Researcher: The target is a hemerythrin domain-containing protein from Ferrovibrio sp.: MSATERYRLHHIELDALFDRVHHSLHNTAGESWARDLTRLLAEFTSRLSTHLSVEDHTLYPTLLAAGDRNLATMATRYQNEMGDLYKSYMEFWQRWRTSGALHREIDRFLPEARQIFARLRARIEREDRELYPLADQVLG

The starting nanobody, numbered sequentially along its chain, is: QVQLVESGGGLVRTGGSLRLSCAASGSSFRILRFKWYRQAPGLQREWIATIYSSGRIKYASSVEGRFTGSRENEETVYLYLNNLEPEDTAVYYCEVWVIEEFDSYWGQGTQVTVSS

This is the structural model for those sequences.
Amino acid sequence: MSATERYRLHHIELDALFDRVHHSLHNTAGESWARDLTRLLAEFTSRLSTHLSVEDHTLYPTLLAAGDRNLATMATRYQNEMGDLYKSYMEFWQRWRTSGALHREIDRFLPEARQIFARLRARIEREDRELYPLADQVLG
Amino acid sequence: QVQLVESGGGLVRTGGSLRLSCAASGSSFRILRFKWYRQAPGLQREWIATIYSSGRIKYASSVEGRFTGSRENEETVYLYLNNLEPEDTAVYYCEVWVIEEFDSYWGQGTQVTVSS
């Protein structure tokens, strides 16, 4: 089991939720759409927060202590970037956590949702493609 | 913008095979994944397979073992349809997910018709 396998599995779980969010943002016609999406966003928020907490408390300290300068530099940058992005996501979540808000302001909601989920998806993809391979190489 | 060109559909007899292709083109987007769907007349669109940027492929249970995805490069994927039956008759669609916009692009579809 590689050093990053646990976190890659979390990303697979998040990918399933990303797929469901993507589908919901592009299929807004149902009577229960806002209620269902609000529940989905709550589930996504819980899963994202848990994943990031595990990264902050376990993964990043390990990467910073590994004794590899390139890994430590990348890990520091990634951790700082995710902190800012997570703050932006939580502001988004607080703004849109009720079905009434979604329904009332859908024309504002959809662009904001697409933007924040694009940023989250891109950041997680960079972990899978750049950070995690380097971590596995160094930590073996 | 991403543009998709699907090809490879046609008429085939029961038990036959086809290879569908989906080619994406466009500037400055990174393709996260390709997805294959099909839609038979009067039915909802059905997910068939996802081909990830890593090369990993996930299939719907309805086609696993008969359909095989593959990736030629970052912009082109194939779907091999084997042991086709009349129930596989549908328009087959390719969807591409791009990272930068949390958005997707669809091809116009390619018709597969399986005759007895």

Modeller: The structures here are computed, so every binding effect is a prediction rather than a measurement.

Researcher: What do L32F and F102V do to the binder's affinity?

Modeller: They lower predicted affinity, so the start remains the parent. CDR1 gains an aromatic ring and CDR3 loses one, but neither design docks reliably enough for contacts to explain the result.

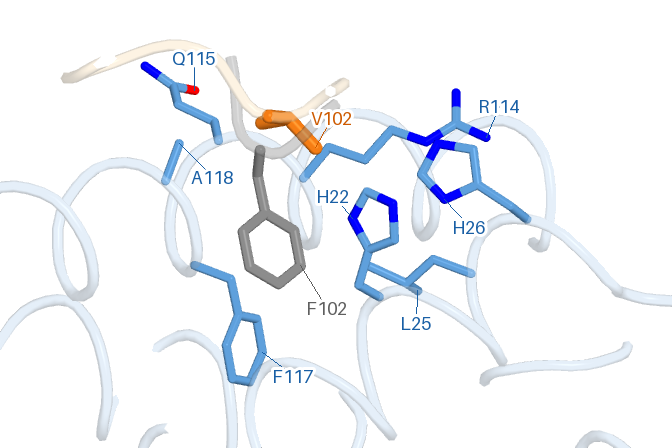
F102V near target His22, Leu25 and Phe117, with the old side chain gray, the new one orange and target residues blue. Dashes in these pictures mark polar contacts in a single prediction; the discussion ignores those that don't recur across predictions.

Researcher: Give me a call on R33F with S53K: keep, cut, or indifferent?

Modeller: Cut; modelled binding worsens. CDR1 trades a positive charge for a ring while CDR2 gains a charge. Without a settled pose, I cannot say why this hurts.

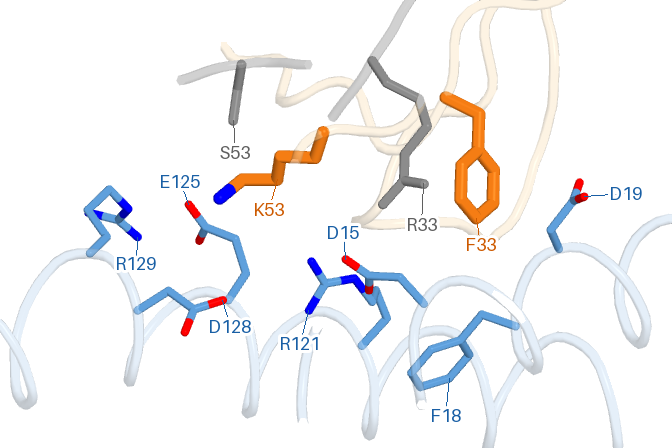
R33F and S53K near target Asp15, Asp19, Arg121 and Glu125.

Researcher: Does the K35Y and R56S variant bind less well than the parent?

Modeller: Yes, it is predicted to. CDR1 and CDR2 each lose a positive charge, but the binder's placement stays uncertain, leaving no contacts to interpret.

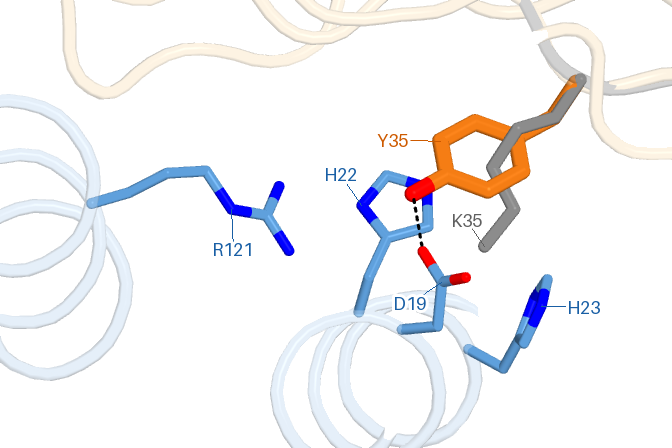
K35Y near target Asp19 and His22, with the old binder laid onto the new pose.

Researcher: Do E100I and F102Y compromise binding?

Modeller: Yes, in the prediction. CDR3 swaps an acid for a hydrophobic side chain and adds a hydroxyl to a ring. Again no dependable pose emerges, and the start remains the parent.

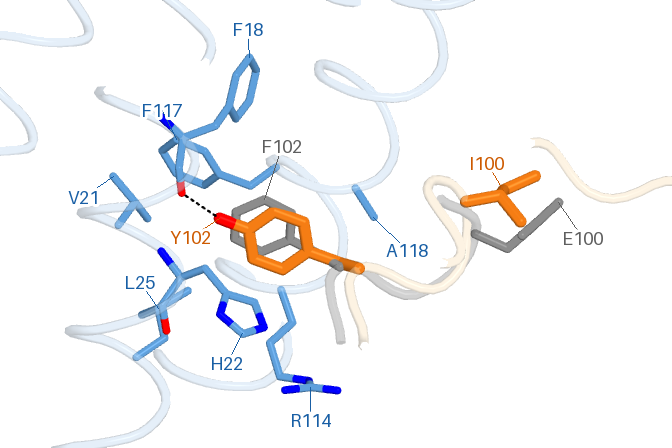
E100I and F102Y near target Phe18, His22 and Phe117.

Researcher: Is it correct to say that E95I with W97Q outperforms the parent?

Modeller: Correct; it is predicted to bind better and becomes the parent. With these CDR3 mutations, a credible pose appears. Binder Gln97 rests against target Arg121, while Ile95 makes no consistent contact. A slimmer, polar glutamine may fit beside the arginine better than tryptophan, though the two mutations' effects cannot be separated here.

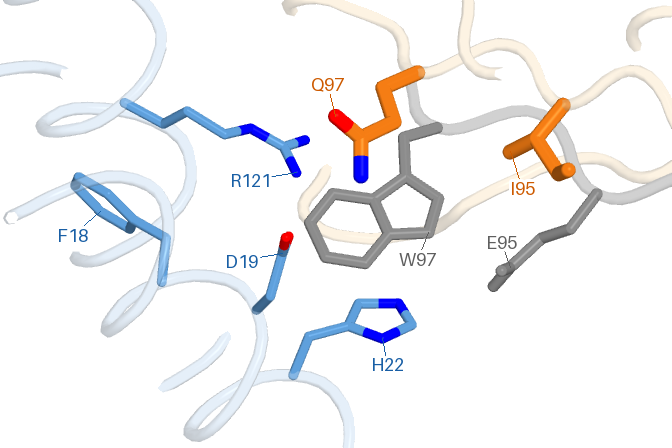
E95I and W97Q near target Asp19, His22 and Arg121.

Researcher: What is the expected outcome of F102M with S104A?

Modeller: Probably much weaker binding, and the pose becomes uncertain. In the parent's CDR3, Phe102 nestles among target Phe18, Val21, His22, Leu25, Arg114, Phe117, Ala118 and Arg121, its backbone hydrogen-bonding to His22. Binder Ser104 only grazes that histidine, so losing the ring seems the likelier cause.

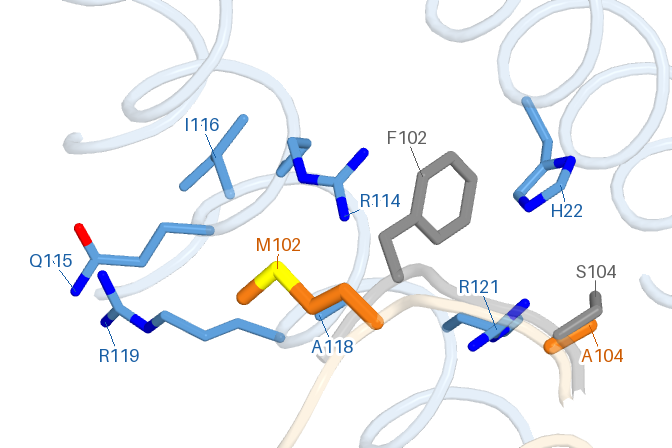
F102M and S104A laid onto the earlier pose, near target His22, Arg114 and Ala118.

Researcher: What does F102D do to affinity?

Modeller: It sharply lowers predicted affinity, and reliable docking is lost. Aspartate is short and charged, so it probably cannot fill that largely hydrophobic patch between the target's helices, and it would be costly to bury there.

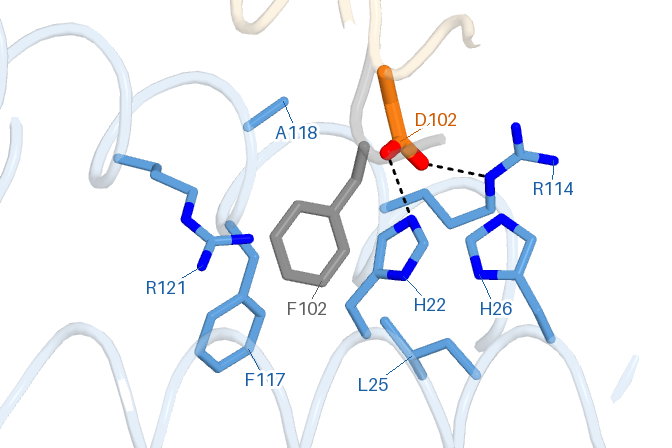
F102D near target His22, Leu25 and Phe117.

Researcher: Your call on L32R: keep, cut, or indifferent?

Modeller: Cut; computed binding is far worse. Leu32 in CDR1 lies against target Arg121 and Glu125, whereas the variant has no settled pose. Arginine could in principle pair with the glutamate, but its length or repulsion from Arg121 may outweigh that.

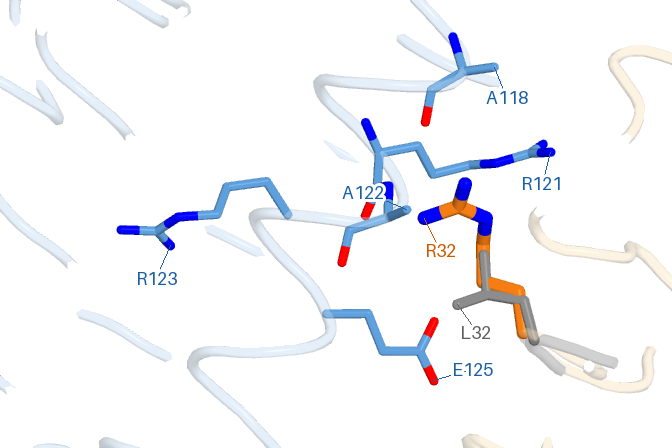
L32R laid onto the earlier pose, near target Arg121 and Glu125.

Researcher: Does L32M bind less well than the parent?

Modeller: No, it is predicted to bind better and is carried forward. Met32 touches the same target residues, Arg121 and Glu125. Elsewhere, binder Gln97 gains a hydrogen bond to target Asp19, and binder Ser53 trades a backbone hydrogen bond to target Glu125 for contact with Arg129. Binder Arg33 no longer presses against the similarly charged target Arg121. A flexible, neutral methionine may let these neighbours settle more comfortably.

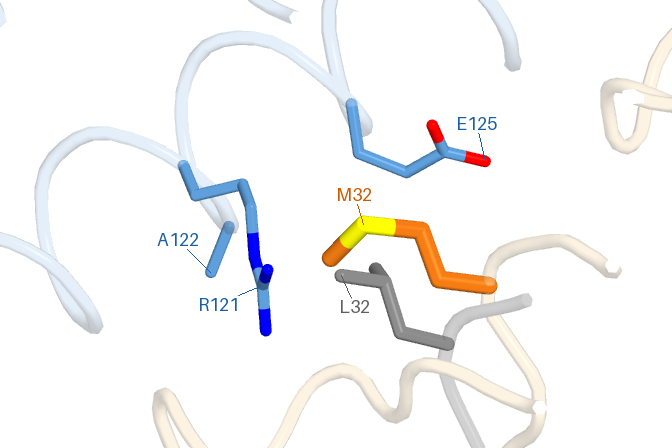
L32M near target Arg121, Ala122 and Glu125.

Researcher: Does F102E compromise binding?

Modeller: Yes, severely, according to the prediction. The ring's packing is gone and no trustworthy pose remains. Glutamate reaches farther than aspartate, but presumably has the same trouble bringing a charge into hydrophobic surroundings.

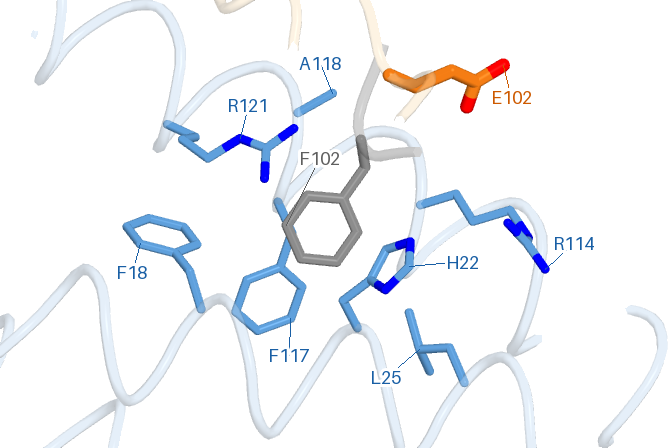
F102E laid onto the earlier pose, near target Phe18, Leu25 and Phe117.

Researcher: Is it correct that R56G outperforms the parent?

Modeller: No; its modelled binding is weaker. Arg56 in CDR2 forms a salt bridge with target Glu5, while glycine makes no lasting contact. That bridge may be worth more than relief from the nearby positive charge of target Arg8. Glycine may also loosen the loop.

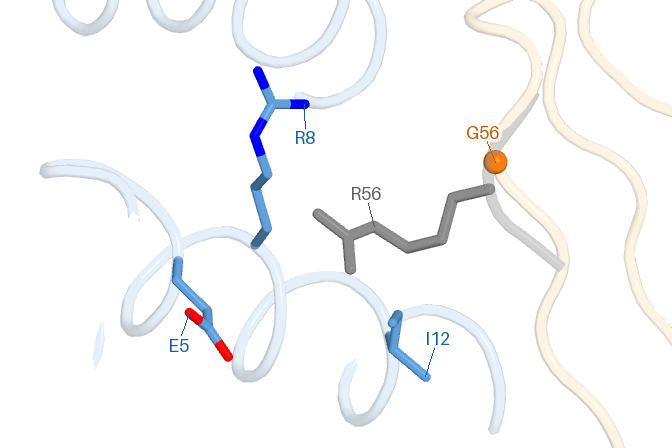
R56G near target Glu5, Arg8 and Ile12.

Researcher: What outcome is expected from E101D?

Modeller: Probably improved binding, so it joins the parent. This CDR3 position keeps its backbone hydrogen bond to target Arg121, and binder Asp103 gains a backbone hydrogen bond to the same arginine. With the charge unchanged, the shorter side chain may help by adjusting how the loop sits.

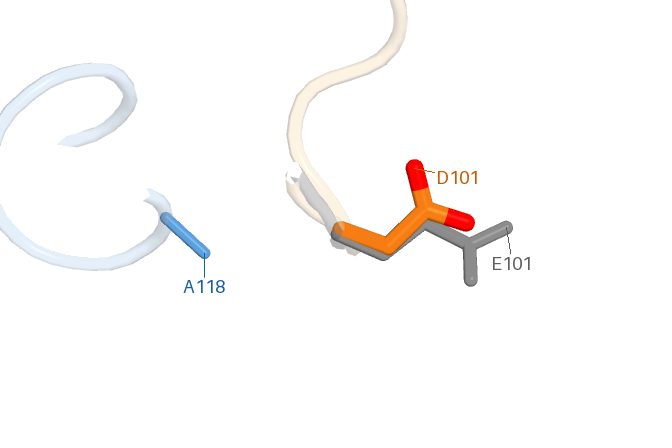
E101D near target Ala118.

Researcher: What does S54D do to affinity?

Modeller: It raises predicted affinity and is kept. Ser54 in CDR2 only brushes target Arg8, whereas Asp54 forms a salt bridge with it. Binder Arg56 also comes against Arg8, and binder Gln97 gains a hydrogen bond to target Arg121. These gains seem to outweigh the like charges brought together: Asp54 near target Asp128, and Arg56 beside Arg8.

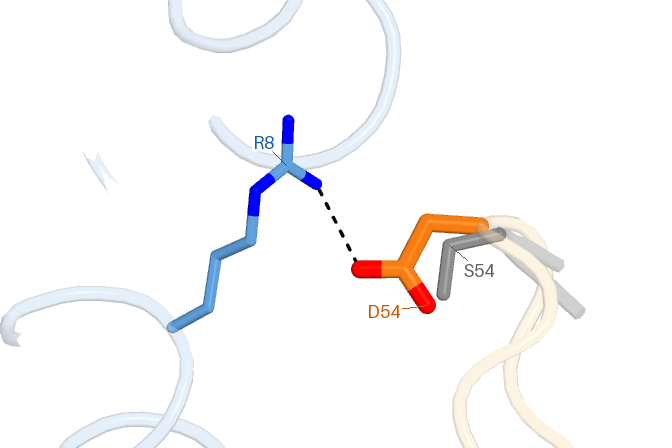
S54D near target Arg8.

Researcher: Keep, cut, or indifferent on D103G?

Modeller: Cut; predicted binding falls steeply. Asp103 in CDR3 has a salt bridge to target Arg114 and a backbone hydrogen bond to Arg121, while glycine merely skims target His22. CDR1 suffers too: Ile31 loses its backbone hydrogen bond to target Arg129, and Met32 leaves target Arg121 and Glu125. The disturbance appears to spread across the interface.

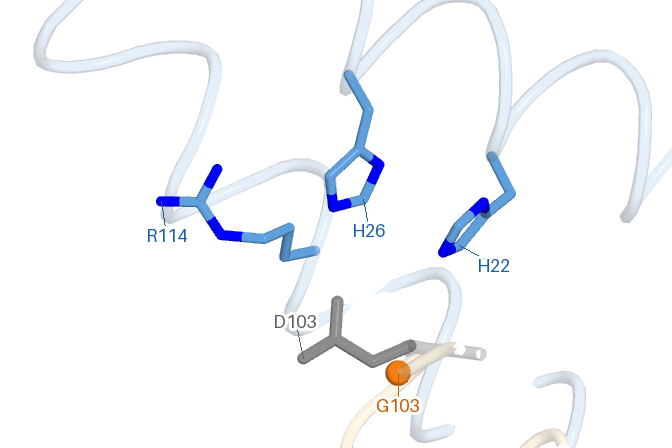
D103G near target His22, His26 and Arg114.

Researcher: Does the F102I variant bind less well than the parent?

Modeller: Yes, far less well in the prediction, with no dependable pose. Isoleucine is hydrophobic but smaller and branched, which suggests that the patch around target Phe18, Leu25 and Phe117 also needs the breadth of a flat ring.

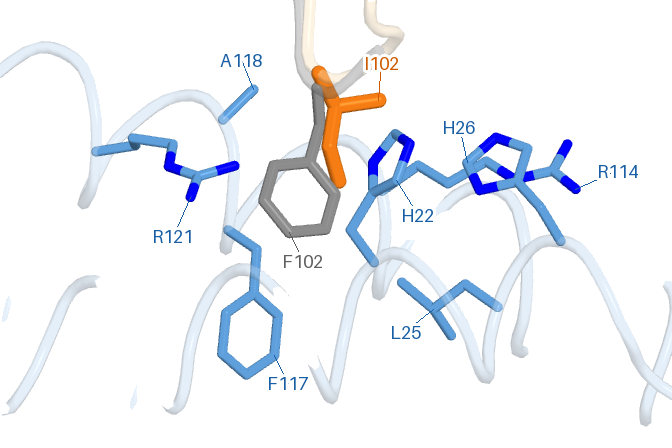
F102I near target His22, Leu25 and Phe117.

Researcher: Do I95E and D103G together compromise binding?

Modeller: No, this step is a predicted improvement, and both are kept. The pose shifts. Glu95, the original CDR3 residue, lightly touches target His22 where isoleucine had no regular partner. Gly103 gives up the aspartate's links to target Arg114 and Arg121 for a backbone hydrogen bond to His22.

In CDR1, Arg30 gains a salt bridge to target Glu125 and contact with Arg129. Binder Arg33 loses its own bridge to Glu125 and settles against target Asp19. Binder Ile31 loses its hydrogen bond to target Arg129, and binder Met32 its contact with Glu125. Since D103G alone is so harmful in the same parent, Glu95 may favor an arrangement that suits glycine, though its faint contact does not explain how.

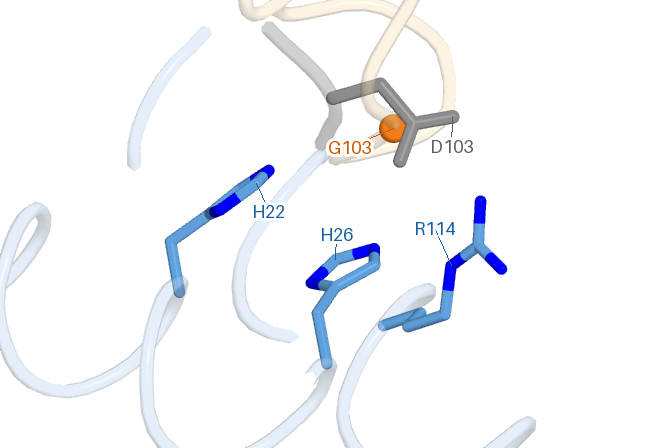
D103G with target His22, His26 and Arg114.

Researcher: Which design is best overall?

Modeller: That last one, with a confidently modelled interface and far better predicted binding than the start. It carries L32M, S54D, W97Q, E101D and D103G: QVQLVESGGGLVRTGGSLRLSCAASGSSFRIMRFKWYRQAPGLQREWIATIYSDGRIKYASSVEGRFTGSRENEETVYLYLNNLEPEDTAVYYCEVQVIEDFGSYWGQGTQVTVSS

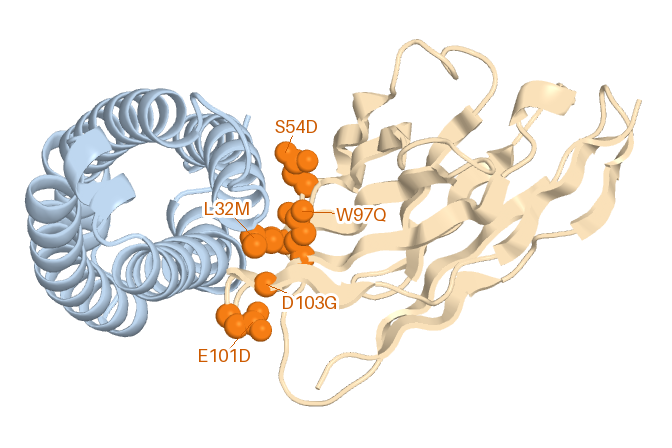
The whole final complex, with the target pale blue, the binder pale orange and side chains that differ from the start as orange spheres.

Researcher: What does this target want from a binder?

Modeller: The predictions favor phenylalanine at binder position 102, seated among target Phe18, Val21, His22, Leu25 and Phe117. Nearby, binder Gln97 and the Gly103 backbone hydrogen-bond to His22. Neutral, hydrophobic side chains cover target Arg121, with methionine preferred at binder position 32 and Ile99 also reaching target Ala122 and Glu125.

The target's acids are met by positive and polar groups. Binder Arg30 pairs with Glu125, Arg33 with Asp15 and Asp19, and Lys35 with Asp19, which also takes a hydrogen bond from binder Tyr52. The predictions also favor aspartate at binder positions 54 and 101 and arginine at 56, although those comparisons predate the pose shift. Afterwards the CDR2 salt bridges are absent, and Arg56 lies against target Ile12.

They disfavor acids or isoleucine at binder position 102, arginine at 32 and glycine at 56. Glycine at 103 is favored with Glu95 but not with Ile95, so those positions are best judged together.